# A minibinder against a Phocaeicola DUF4440 protein

The starting design was a 65-residue minibinder that laid one strand along a strand of its target and rested two helices on the neighbouring surface. The target was a DUF4440 domain-containing protein from Phocaeicola, possibly represented by a single domain.

Target sequence: MKKLKFILLLTVLLTTFSCQSGKQKVQSKEEKSINEFVAHLTEVDTVLITNLINQFMEYAKNGQLESAAAMLYKADSADVWNEPIQLDNNELHQVAKMMESFPVLSYKIDYIKFYTPVKNEVKCTIVMQKGESGTPIATSSWYFKLMNYLGGWRLCMMN

Starting binder sequence: SAEFKRLIKEARRAVRIFNGLDPDDESDESDDDSVVNLPGGMNVEFVDAPEVMAFIRRLIRKLLA

Structure prediction before any mutation:
């Protein structure tokens, strides 16, 4: 059995409709499912996803941490295909308090990896502190799930 | 540096305390000695430099306050 580099096939640039249709004649069941999902992504989906991430990060950057935390959902542990679950008030407050210790001075979206409507990953790099010359000296990587439920995108906590 | 690695260990412990977890449960720690994992998938990577270590000391104080 020929082993395909699965990770290399899953990367999609944020700003493109890119569909990698026709690259392979024979695919595993998982690869076919992933390629069909990616093939139906549109530019509108990319814009909506980018807007979600930017809105979250701008709230965080501006110190509006409860507003940022209010954008986050959790996957339903009983069935990931169910509607993502909103944070309750205690969870929201705890996330906001944690974020106070990790200030966002600037950010970038490193990648969005698409797999299925319920299994997508976002990585961002956060600059938390800059030195006197403006050079980043404290950075962090923030990961999120990105889930689609009934055509709507949700930014989810990574479990 | 040994001090940097010690600070990373202290930061990991402080994060667990802040989140109401067992401070001594190291089961979810990164193999990378410069990384602090947070609940919810936020991974913080630090550079071993004096200004960063000062930031980490302030971070630990904030988390334990």
């Amino acid at each position: 059995m020929k082993k395909l580099k699965f990770i290399l096939l899953l990367t999609v640039l944020l700003t493109t409709f890119s569909c990698q249709s026709g690259k392979q004649k024979v695919q595993s069941k998982e690869e076919k499912s992933i390629n069909e999902f990616v093939a139906h992504l549109t530019e509108v989906d990319t814009v909506l996803i980018t807007n979600l991430i930017n809105q979250f990060m701008e709230y965080a950057k501006n110190g509006q941490l409860e507003s940022a935390a209010a954008m986050l959902y959790k996957a339903d542990s009983a069935d990931v295909w169910n509607e993502p679950i909103q944070l309750d008030n205690n969870e929201l407050h705890q996330v906001a308090k944690m974020m106070e210790s990790f200030p966002v001075l600037s950010y970038k979206i490193d990648y969005i990896k698409f797999y299925t409507p319920v299994k997508n990953e976002v990585k961002c790099t956060i600059v938390m502190q800059k030195g006197e010359s403006g050079t980043p000296i404290a950075t962090s990587s923030w990961y999120f799930k990105l889930m689609n439920y009934l055509g709507g995108w949700r930014l989810c906590m990574m479990n | 540096s040994a001090e940097f690695k010690r600070l990373i260990k202290e930061a990991r412990r402080a994060v667990r305390i802040f989140n109401g977890l067992d401070p001594d449960d190291e089961s979810d720690e990164s193999d990378d000695d410069s990384v602090v994992n947070l609940p919810g998938g936020m991974n913080v990577e630090f550079v071993d430099a004096p200004e960063v270590m000062a930031f980490i000391r302030r971070l630990i104080r904030k988390l334990l306050a």

All structures and binding effects described here were computed, and none was measured.

The binder's second strand paired with the backbone of target Thr139, Ser141 and Tyr143. Binder Phe18, Leu38, Leu59 and Leu63 gathered around target Met98 and Phe102, while binder Val44, Phe46 and Phe55 met target Met128. Each round made one substitution in the incumbent, the best binder up to that point.

## Round 1: p.Val15Met

The substitution p.Val15Met was expected to lower affinity for the target. Val15, in the binder's first helix, had only grazed target Met98, yet with methionine the complex could not be modelled reliably. The longer side chain may have disturbed the binder's own packing, though no dependable structure was available to show it. The starting design remained the incumbent.

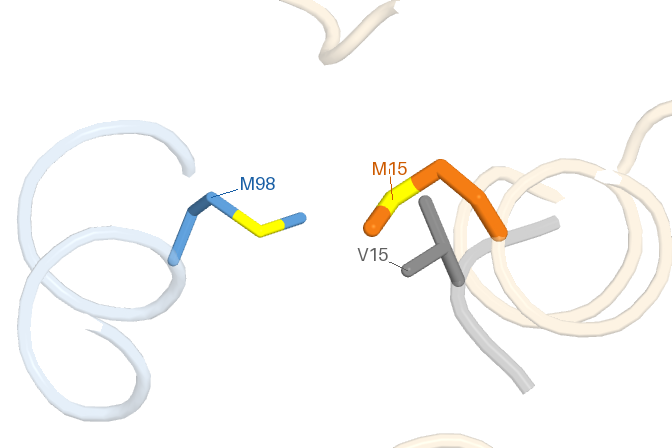
Binder p.Val15Met beside target Met98, with the old side chain in gray, the new one in orange and the target in blue. The close-ups each come from a single predicted structure, whose polar contacts are dashed; the description keeps to bonds found in a majority of the models.

## Round 2: p.Arg58Leu

For the p.Arg58Leu variant, predicted affinity stayed about level with the incumbent's. Arg58, in the binder's second helix, had hydrogen-bonded to target Gln129, whereas leucine found no lasting partner. The bond apparently added little, as is common for polar contacts that compete with water. The substitution was not kept.

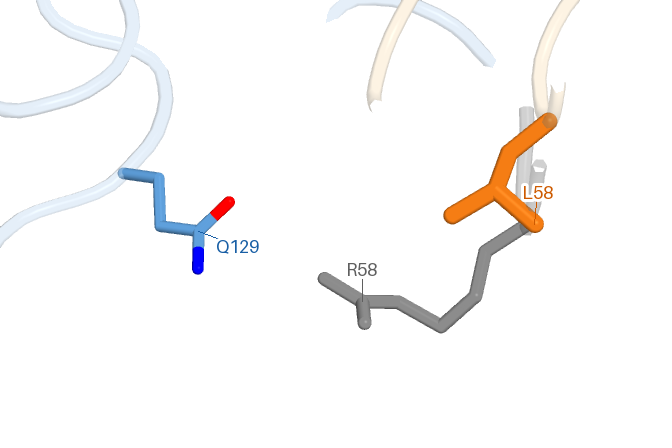
Binder p.Arg58Leu with target Gln129.

## Round 3: p.Leu63Trp

The p.Leu63Trp variant was predicted to be about as able to bind the target as the incumbent. Leu63, near the end of the binder's second helix, had rested against target Met98. Tryptophan kept that contact, reached target Ser101 and Phe102, and hydrogen-bonded to the serine; binder Val52 also met target Ala138. The wider footprint brought no evident benefit, and leucine stayed.

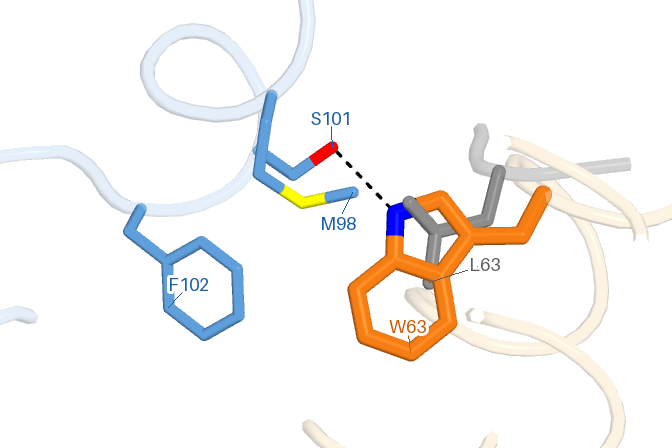
Binder p.Leu63Trp with target Met98, Ser101 and Phe102.

## Round 4: p.Asn43Ile

The modelled effect of p.Asn43Ile was to strengthen binding. Asn43, in the binder's second strand, had paired with the backbone of target Ser141 and leaned on target Tyr143. Isoleucine made its backbone bond with Tyr143 instead, and lay against both that residue and target Met158. A beta-branched, nonpolar side chain favors strand geometry and suits aromatic and methionine neighbours, either of which could explain the gain. This variant became the incumbent.

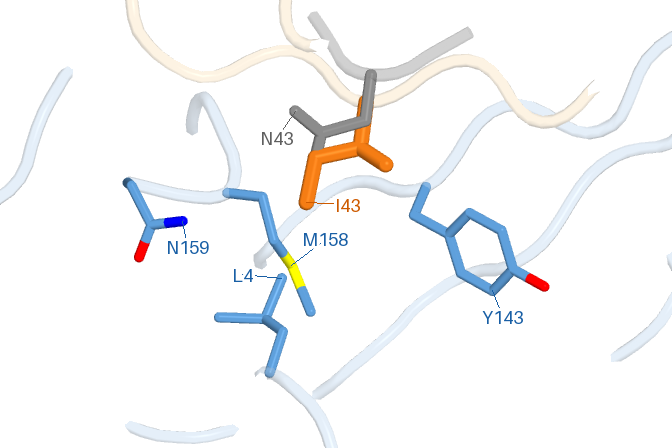
Binder p.Asn43Ile with target Leu4, Tyr143, Met158 and Asn159, the old binder superimposed on the new pose.

## Round 5: p.Val15Met

Per the model, p.Val15Met probably lowered affinity sharply in the binder that now carried Ile43. As before, a first-helix valine with only marginal contact to target Met98 gave way to methionine, and the binder could no longer be placed with any certainty. The repetition suggested that the site needed a compact side chain for reasons other than direct contact. Valine was retained.

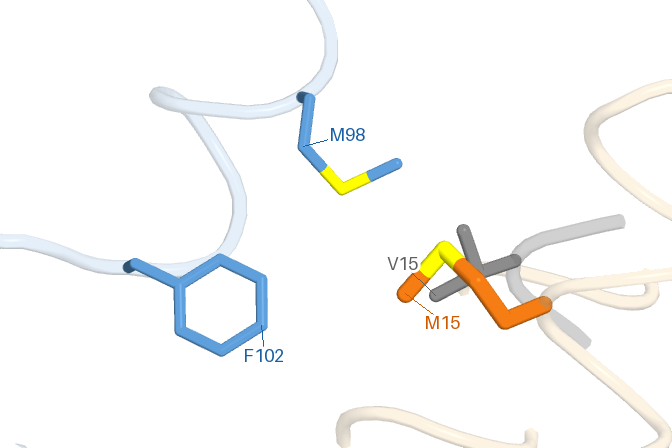
Binder p.Val15Met with target Met98 and Phe102.

## Round 6: p.Phe18Asp

The binder with p.Phe18Asp roughly matched the incumbent in predicted binding. Phe18, in its first helix, had lain against target Lys97 and Met98. Aspartate gave up that packing for a salt bridge with the lysine, so one favorable interaction plausibly paid for the loss of another. The incumbent was unchanged.

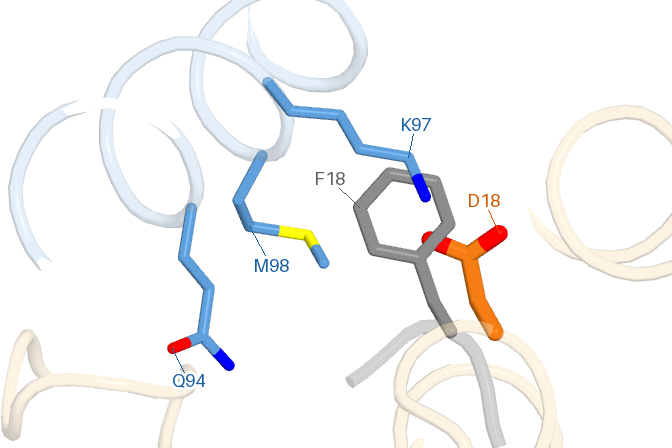
Binder p.Phe18Asp with target Gln94, Lys97 and Met98.

## Round 7: p.Met42Phe

The substitution p.Met42Phe was expected to leave affinity essentially intact. Met42, in the binder's second strand, had contacted target Trp142 and Phe144. Phenylalanine kept both and added target Phe56, while binder Pro39 came against target Gln94. The ring seemed to be tolerated among these aromatic neighbours in this pose, but it offered no advantage and was not carried forward.

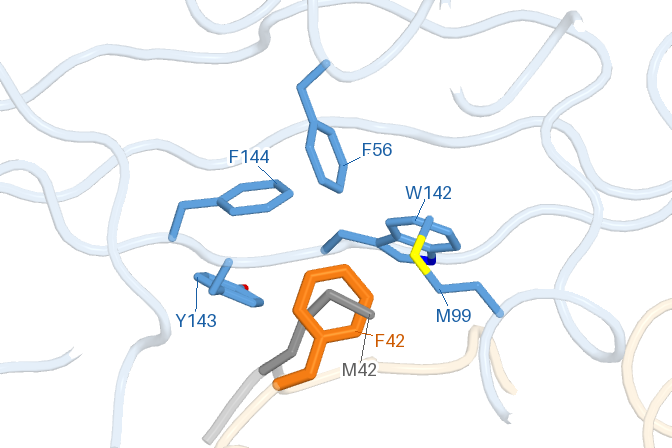
Binder p.Met42Phe with target Phe56, Met99, Trp142, Tyr143 and Phe144.

## Round 8: p.Leu38Trp

For the p.Leu38Trp variant, computed affinity fell relative to the incumbent. In the binder's first strand, leucine and tryptophan both met target Met98 and Phe102. Elsewhere, binder Met42 gained contact with target Met98, but binder Gly41 lost its backbone bond to target Asn159 and binder Phe46 parted from target Met128. The bulky indole may have pushed the adjacent strand out of position. Leucine stayed.

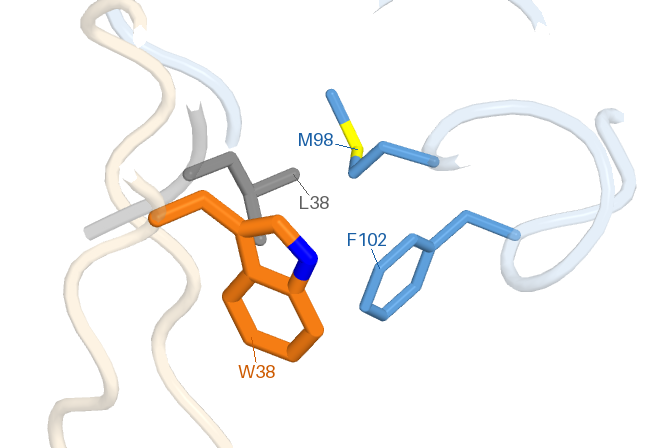
Binder p.Leu38Trp with target Met98 and Phe102.

## Round 9: p.Val52Ser

The substitution p.Val52Ser was predicted to leave the binder better able to bind the target. Val52, in its second helix, had only brushed target Ile137, Ala138 and Thr139. Serine settled against Ile137 and hydrogen-bonded to its backbone, suggesting that a small polar group suited this stretch of main chain.

The pose also shifted. Binder Gly41 exchanged backbone bonds with target Met158 and Asn159 for one with target Tyr143, and binder Ile43 paired with target Ser141. Target Gln94 gained packing from binder Phe18 and lost a hydrogen bond from binder Asn19. The benefit may have come partly from this rearrangement. The variant, carrying Ile43 and Ser52, became the incumbent.

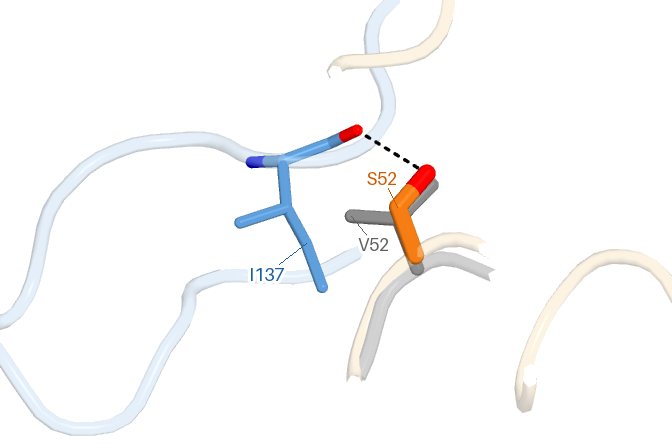
Binder p.Val52Ser with target Ile137, the old binder superimposed on the new pose.

## Round 10: p.Phe18Ile

What p.Phe18Ile did to modelled binding was weaken it. Binder Phe18 had covered target Gln94, Lys97 and Met98, with a backbone hydrogen bond to the glutamine. Isoleucine scarcely reached Gln94 and Met98, although binder Asn19 regained its bond to target Gln94. Unlike aspartate in the earlier pose, isoleucine offered no salt bridge in return for the lost packing, which may explain the difference. Phenylalanine was kept.

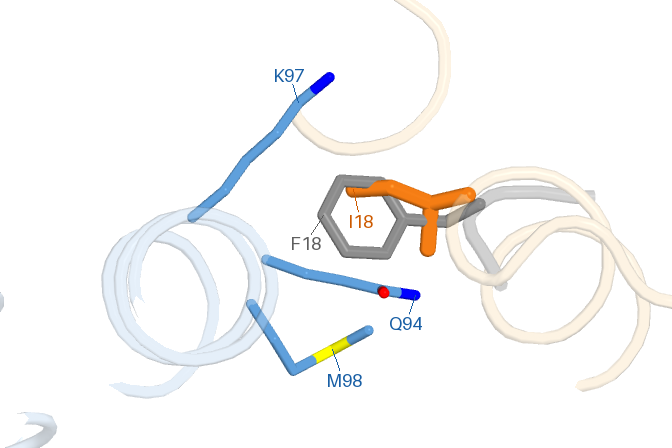
Binder p.Phe18Ile with target Gln94, Lys97 and Met98.

## Round 11: p.Met42Phe

According to the model, p.Met42Phe probably lowered affinity in the Ser52-containing binder. Methionine had sat against target Trp142, and phenylalanine added target Phe144, but binder Glu51 lost its hydrogen bond to the backbone of target Glu132. Since the same substitution had been neutral in round 7, the shifted pose perhaps accommodated a rigid ring less easily. It was not adopted.

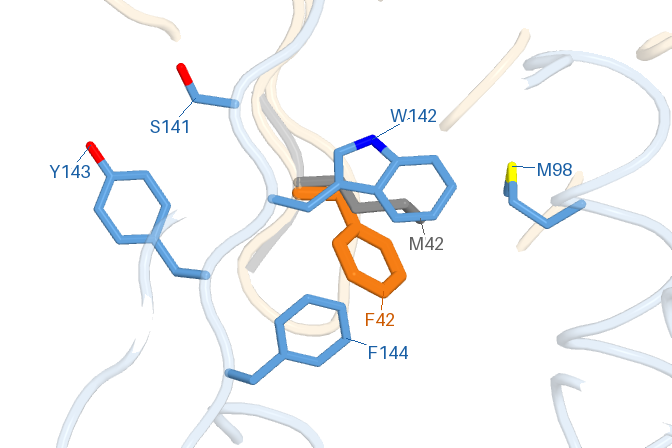
Binder p.Met42Phe with target Met98, Ser141, Trp142, Tyr143 and Phe144.

## Round 12: p.Phe55Ala

The binder with p.Phe55Ala was predicted to underperform the incumbent by a wide margin. Phe55, in its second helix, had spanned target Pro103, Met128, Gln129 and Ala138. Alanine retained only a glancing contact with Gln129, and binder Ser52 no longer rested on target Ile137. Removing the ring probably left a largely nonpolar patch unfilled and loosened the helix. The incumbent stood.

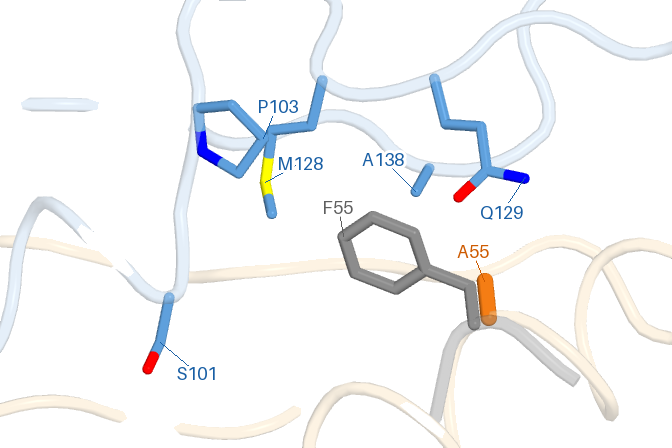
Binder p.Phe55Ala with target Ser101, Pro103, Met128, Gln129 and Ala138.

## Round 13: p.Gly40Trp

The substitution p.Gly40Trp was expected to reduce affinity. Gly40, in the loop between the binder's strands, had lightly touched target Tyr143, Met157 and Met158. Tryptophan spread over target Gln94, Val95, Met98 and Met157, while binder Phe18 lost both its packing and its backbone bond with Gln94. The indole seemed to displace existing interactions, and the turn may also have needed glycine's flexibility. Glycine stayed.

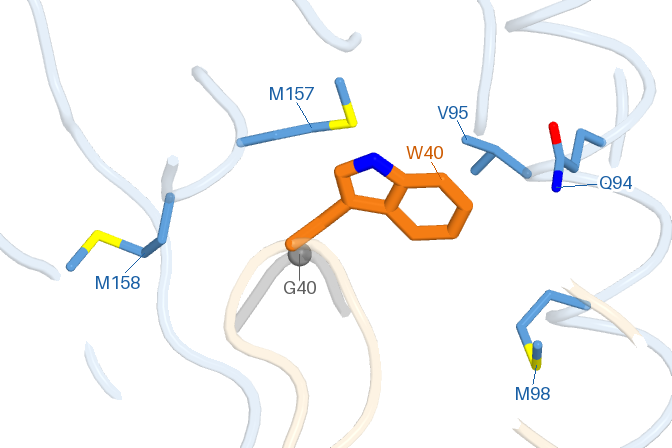
Binder p.Gly40Trp with target Gln94, Val95, Met98, Met157 and Met158.

## Round 14: p.Met42Tyr

For the p.Met42Tyr variant, predicted affinity dropped below the incumbent's. Where binder Met42 had leaned on target Trp142, tyrosine also engaged target Met98, Phe102, Ile126, Ser140 and Ser141, and hydrogen-bonded to Ser140. These richer contacts did not explain the decline. As with phenylalanine in this pose, fitting a ring may have carried a cost. Methionine was retained.

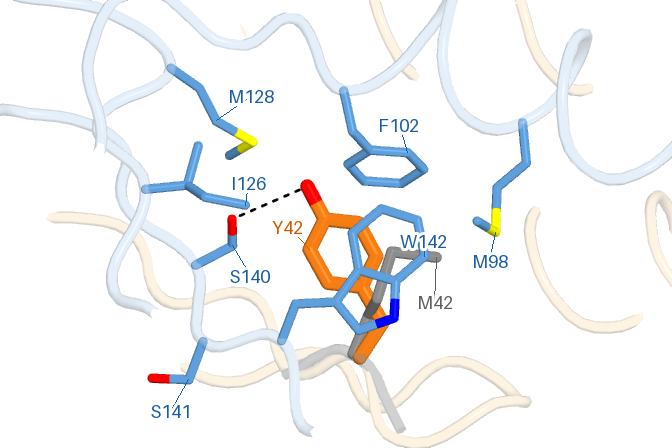
Binder p.Met42Tyr with target residues including Met98, Phe102, Ile126, Ser140 and Trp142.

## Round 15: p.Leu59Ile

The p.Leu59Ile variant was predicted to be far better able to bind the target. Leu59, in the binder's second helix, had touched target Ser101 and Phe102, while isoleucine touched only Phe102. Binder Leu63 now also reached that ring, and binder Arg58 lost its bond to target Gln129, which had appeared dispensable in round 2. Moving the side chain's branch nearer the backbone may have seated the helix more snugly, although the contacts hardly accounted for so large a gain. Ile59 joined Ile43 and Ser52 in the new incumbent.

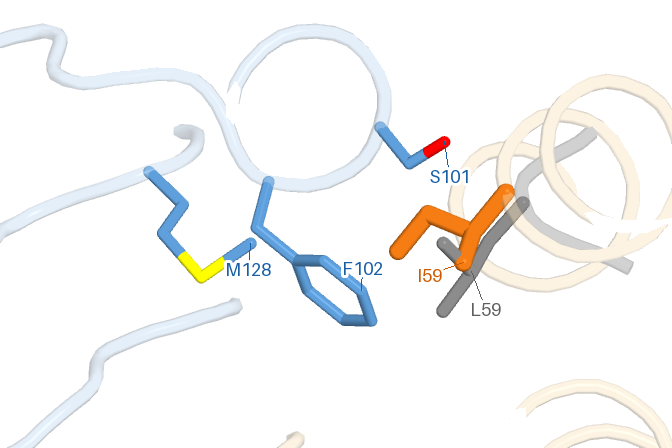
Binder p.Leu59Ile with target Ser101, Phe102 and Met128.

## Round 16: p.Phe55Arg

The computed effect of p.Phe55Arg was to weaken binding. From the binder's second helix, arginine lay along target Gln129 and hydrogen-bonded to it, but gave up the ring's contacts with target Pro103, Met128 and Ala138. Target Ile137 exchanged packing with binder Ser52 for Glu51, target Ser101 exchanged binder Lys62 for Ile59, and binder Met42 left target Met98. Like alanine, arginine apparently could not replace a broad nonpolar face. Phenylalanine stayed.

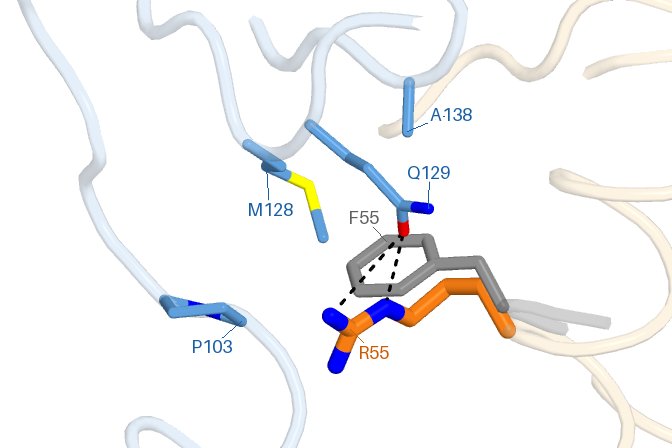
Binder p.Phe55Arg with target Pro103, Met128, Gln129 and Ala138.

## Round 17: p.Glu45Gln

Per the model, p.Glu45Gln probably did not appreciably alter affinity. Both residues, in the binder's second strand, paired with the backbone of target Thr139, though binder Met42 lost contact with target Met98. The position seemed to work through its main chain, with little dependence on charge. The incumbent kept glutamate.

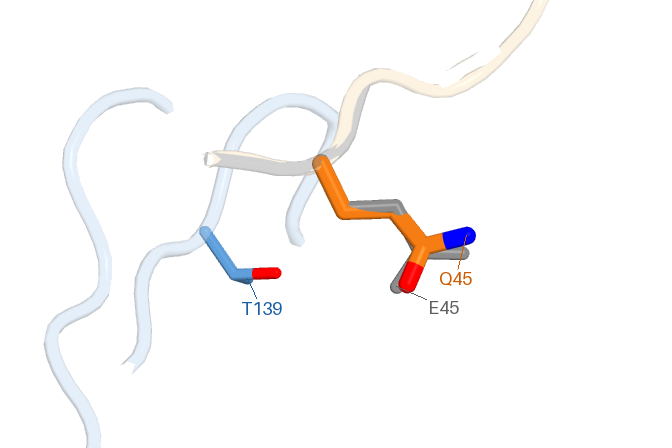
Binder p.Glu45Gln with target Thr139.

## Round 18: p.Gly41Arg

The binder with p.Gly41Arg fell far short of the incumbent in predicted binding. At the start of its second strand, arginine preserved glycine's backbone bond with target Tyr143 and added packing against that residue and target Met158. However, binder Leu38 came away from target Met98 and Phe102, and binder Ser52 lost its bond to target Ile137, while binder Asn37 met target Met98. Adding a large side chain probably distorted the turn and disturbed the wider interface. The substitution was dropped.

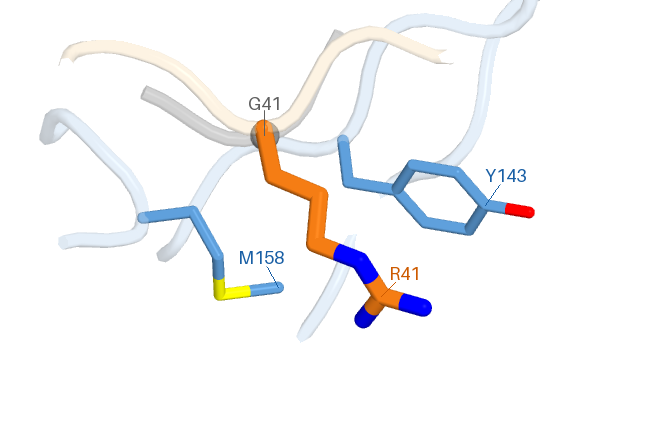
Binder p.Gly41Arg with target Tyr143 and Met158.

## The design with p.Asn43Ile + p.Val52Ser + p.Leu59Ile

The best design overall carried p.Asn43Ile + p.Val52Ser + p.Leu59Ile. It was predicted to bind far better than the starting design, and its interface was modelled with confidence.

Final binder sequence: SAEFKRLIKEARRAVRIFNGLDPDDESDESDDDSVVNLPGGMIVEFVDAPESMAFIRRIIRKLLA

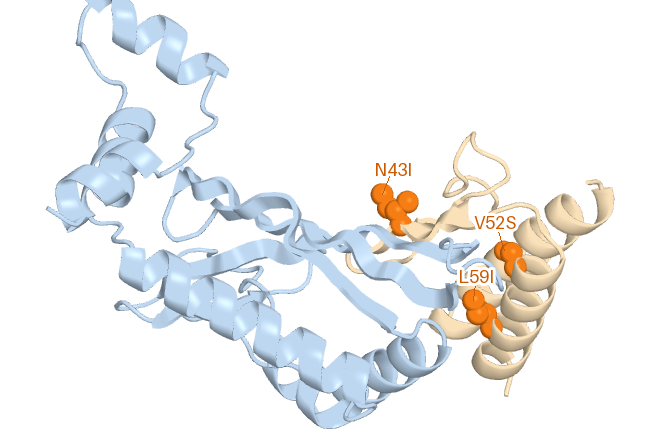
The whole final complex, with the target in pale blue, the binder in pale orange and the side chains that differ from the start as orange spheres.

## What the predictions favored

The predictions favored a binder whose backbone, at positions 41, 43, 45 and 47, paired with target Tyr143, Ser141, Thr139 and Ile137. Along that stretch, beta-branched isoleucine was preferred to asparagine at binder position 43, while charge at 45 mattered little. Nearby, a small hydrogen-bonding serine at binder position 52 suited the backbone of target Ile137.

They also favored well-fitted nonpolar cover for target Met98, Phe102 and Met128. On the binder, that meant an aromatic ring at 55, isoleucine at 59, leucine at 38 and flexible methionine at 42, supported by Val44 and Leu63. Binder position 18 did best with phenylalanine against the target helix or, in the earlier pose, aspartate paired with target Lys97.

The binder changes to avoid were methionine at 15, large side chains in place of Gly40 or Gly41, tryptophan at 38, isoleucine at 18, loss of the ring at 55 and, in the later pose, aromatic residues at 42. Extra contacts from a bigger side chain were a poor guide to predicted affinity, and every substitution carried forward was similar in size to the residue it replaced, or smaller.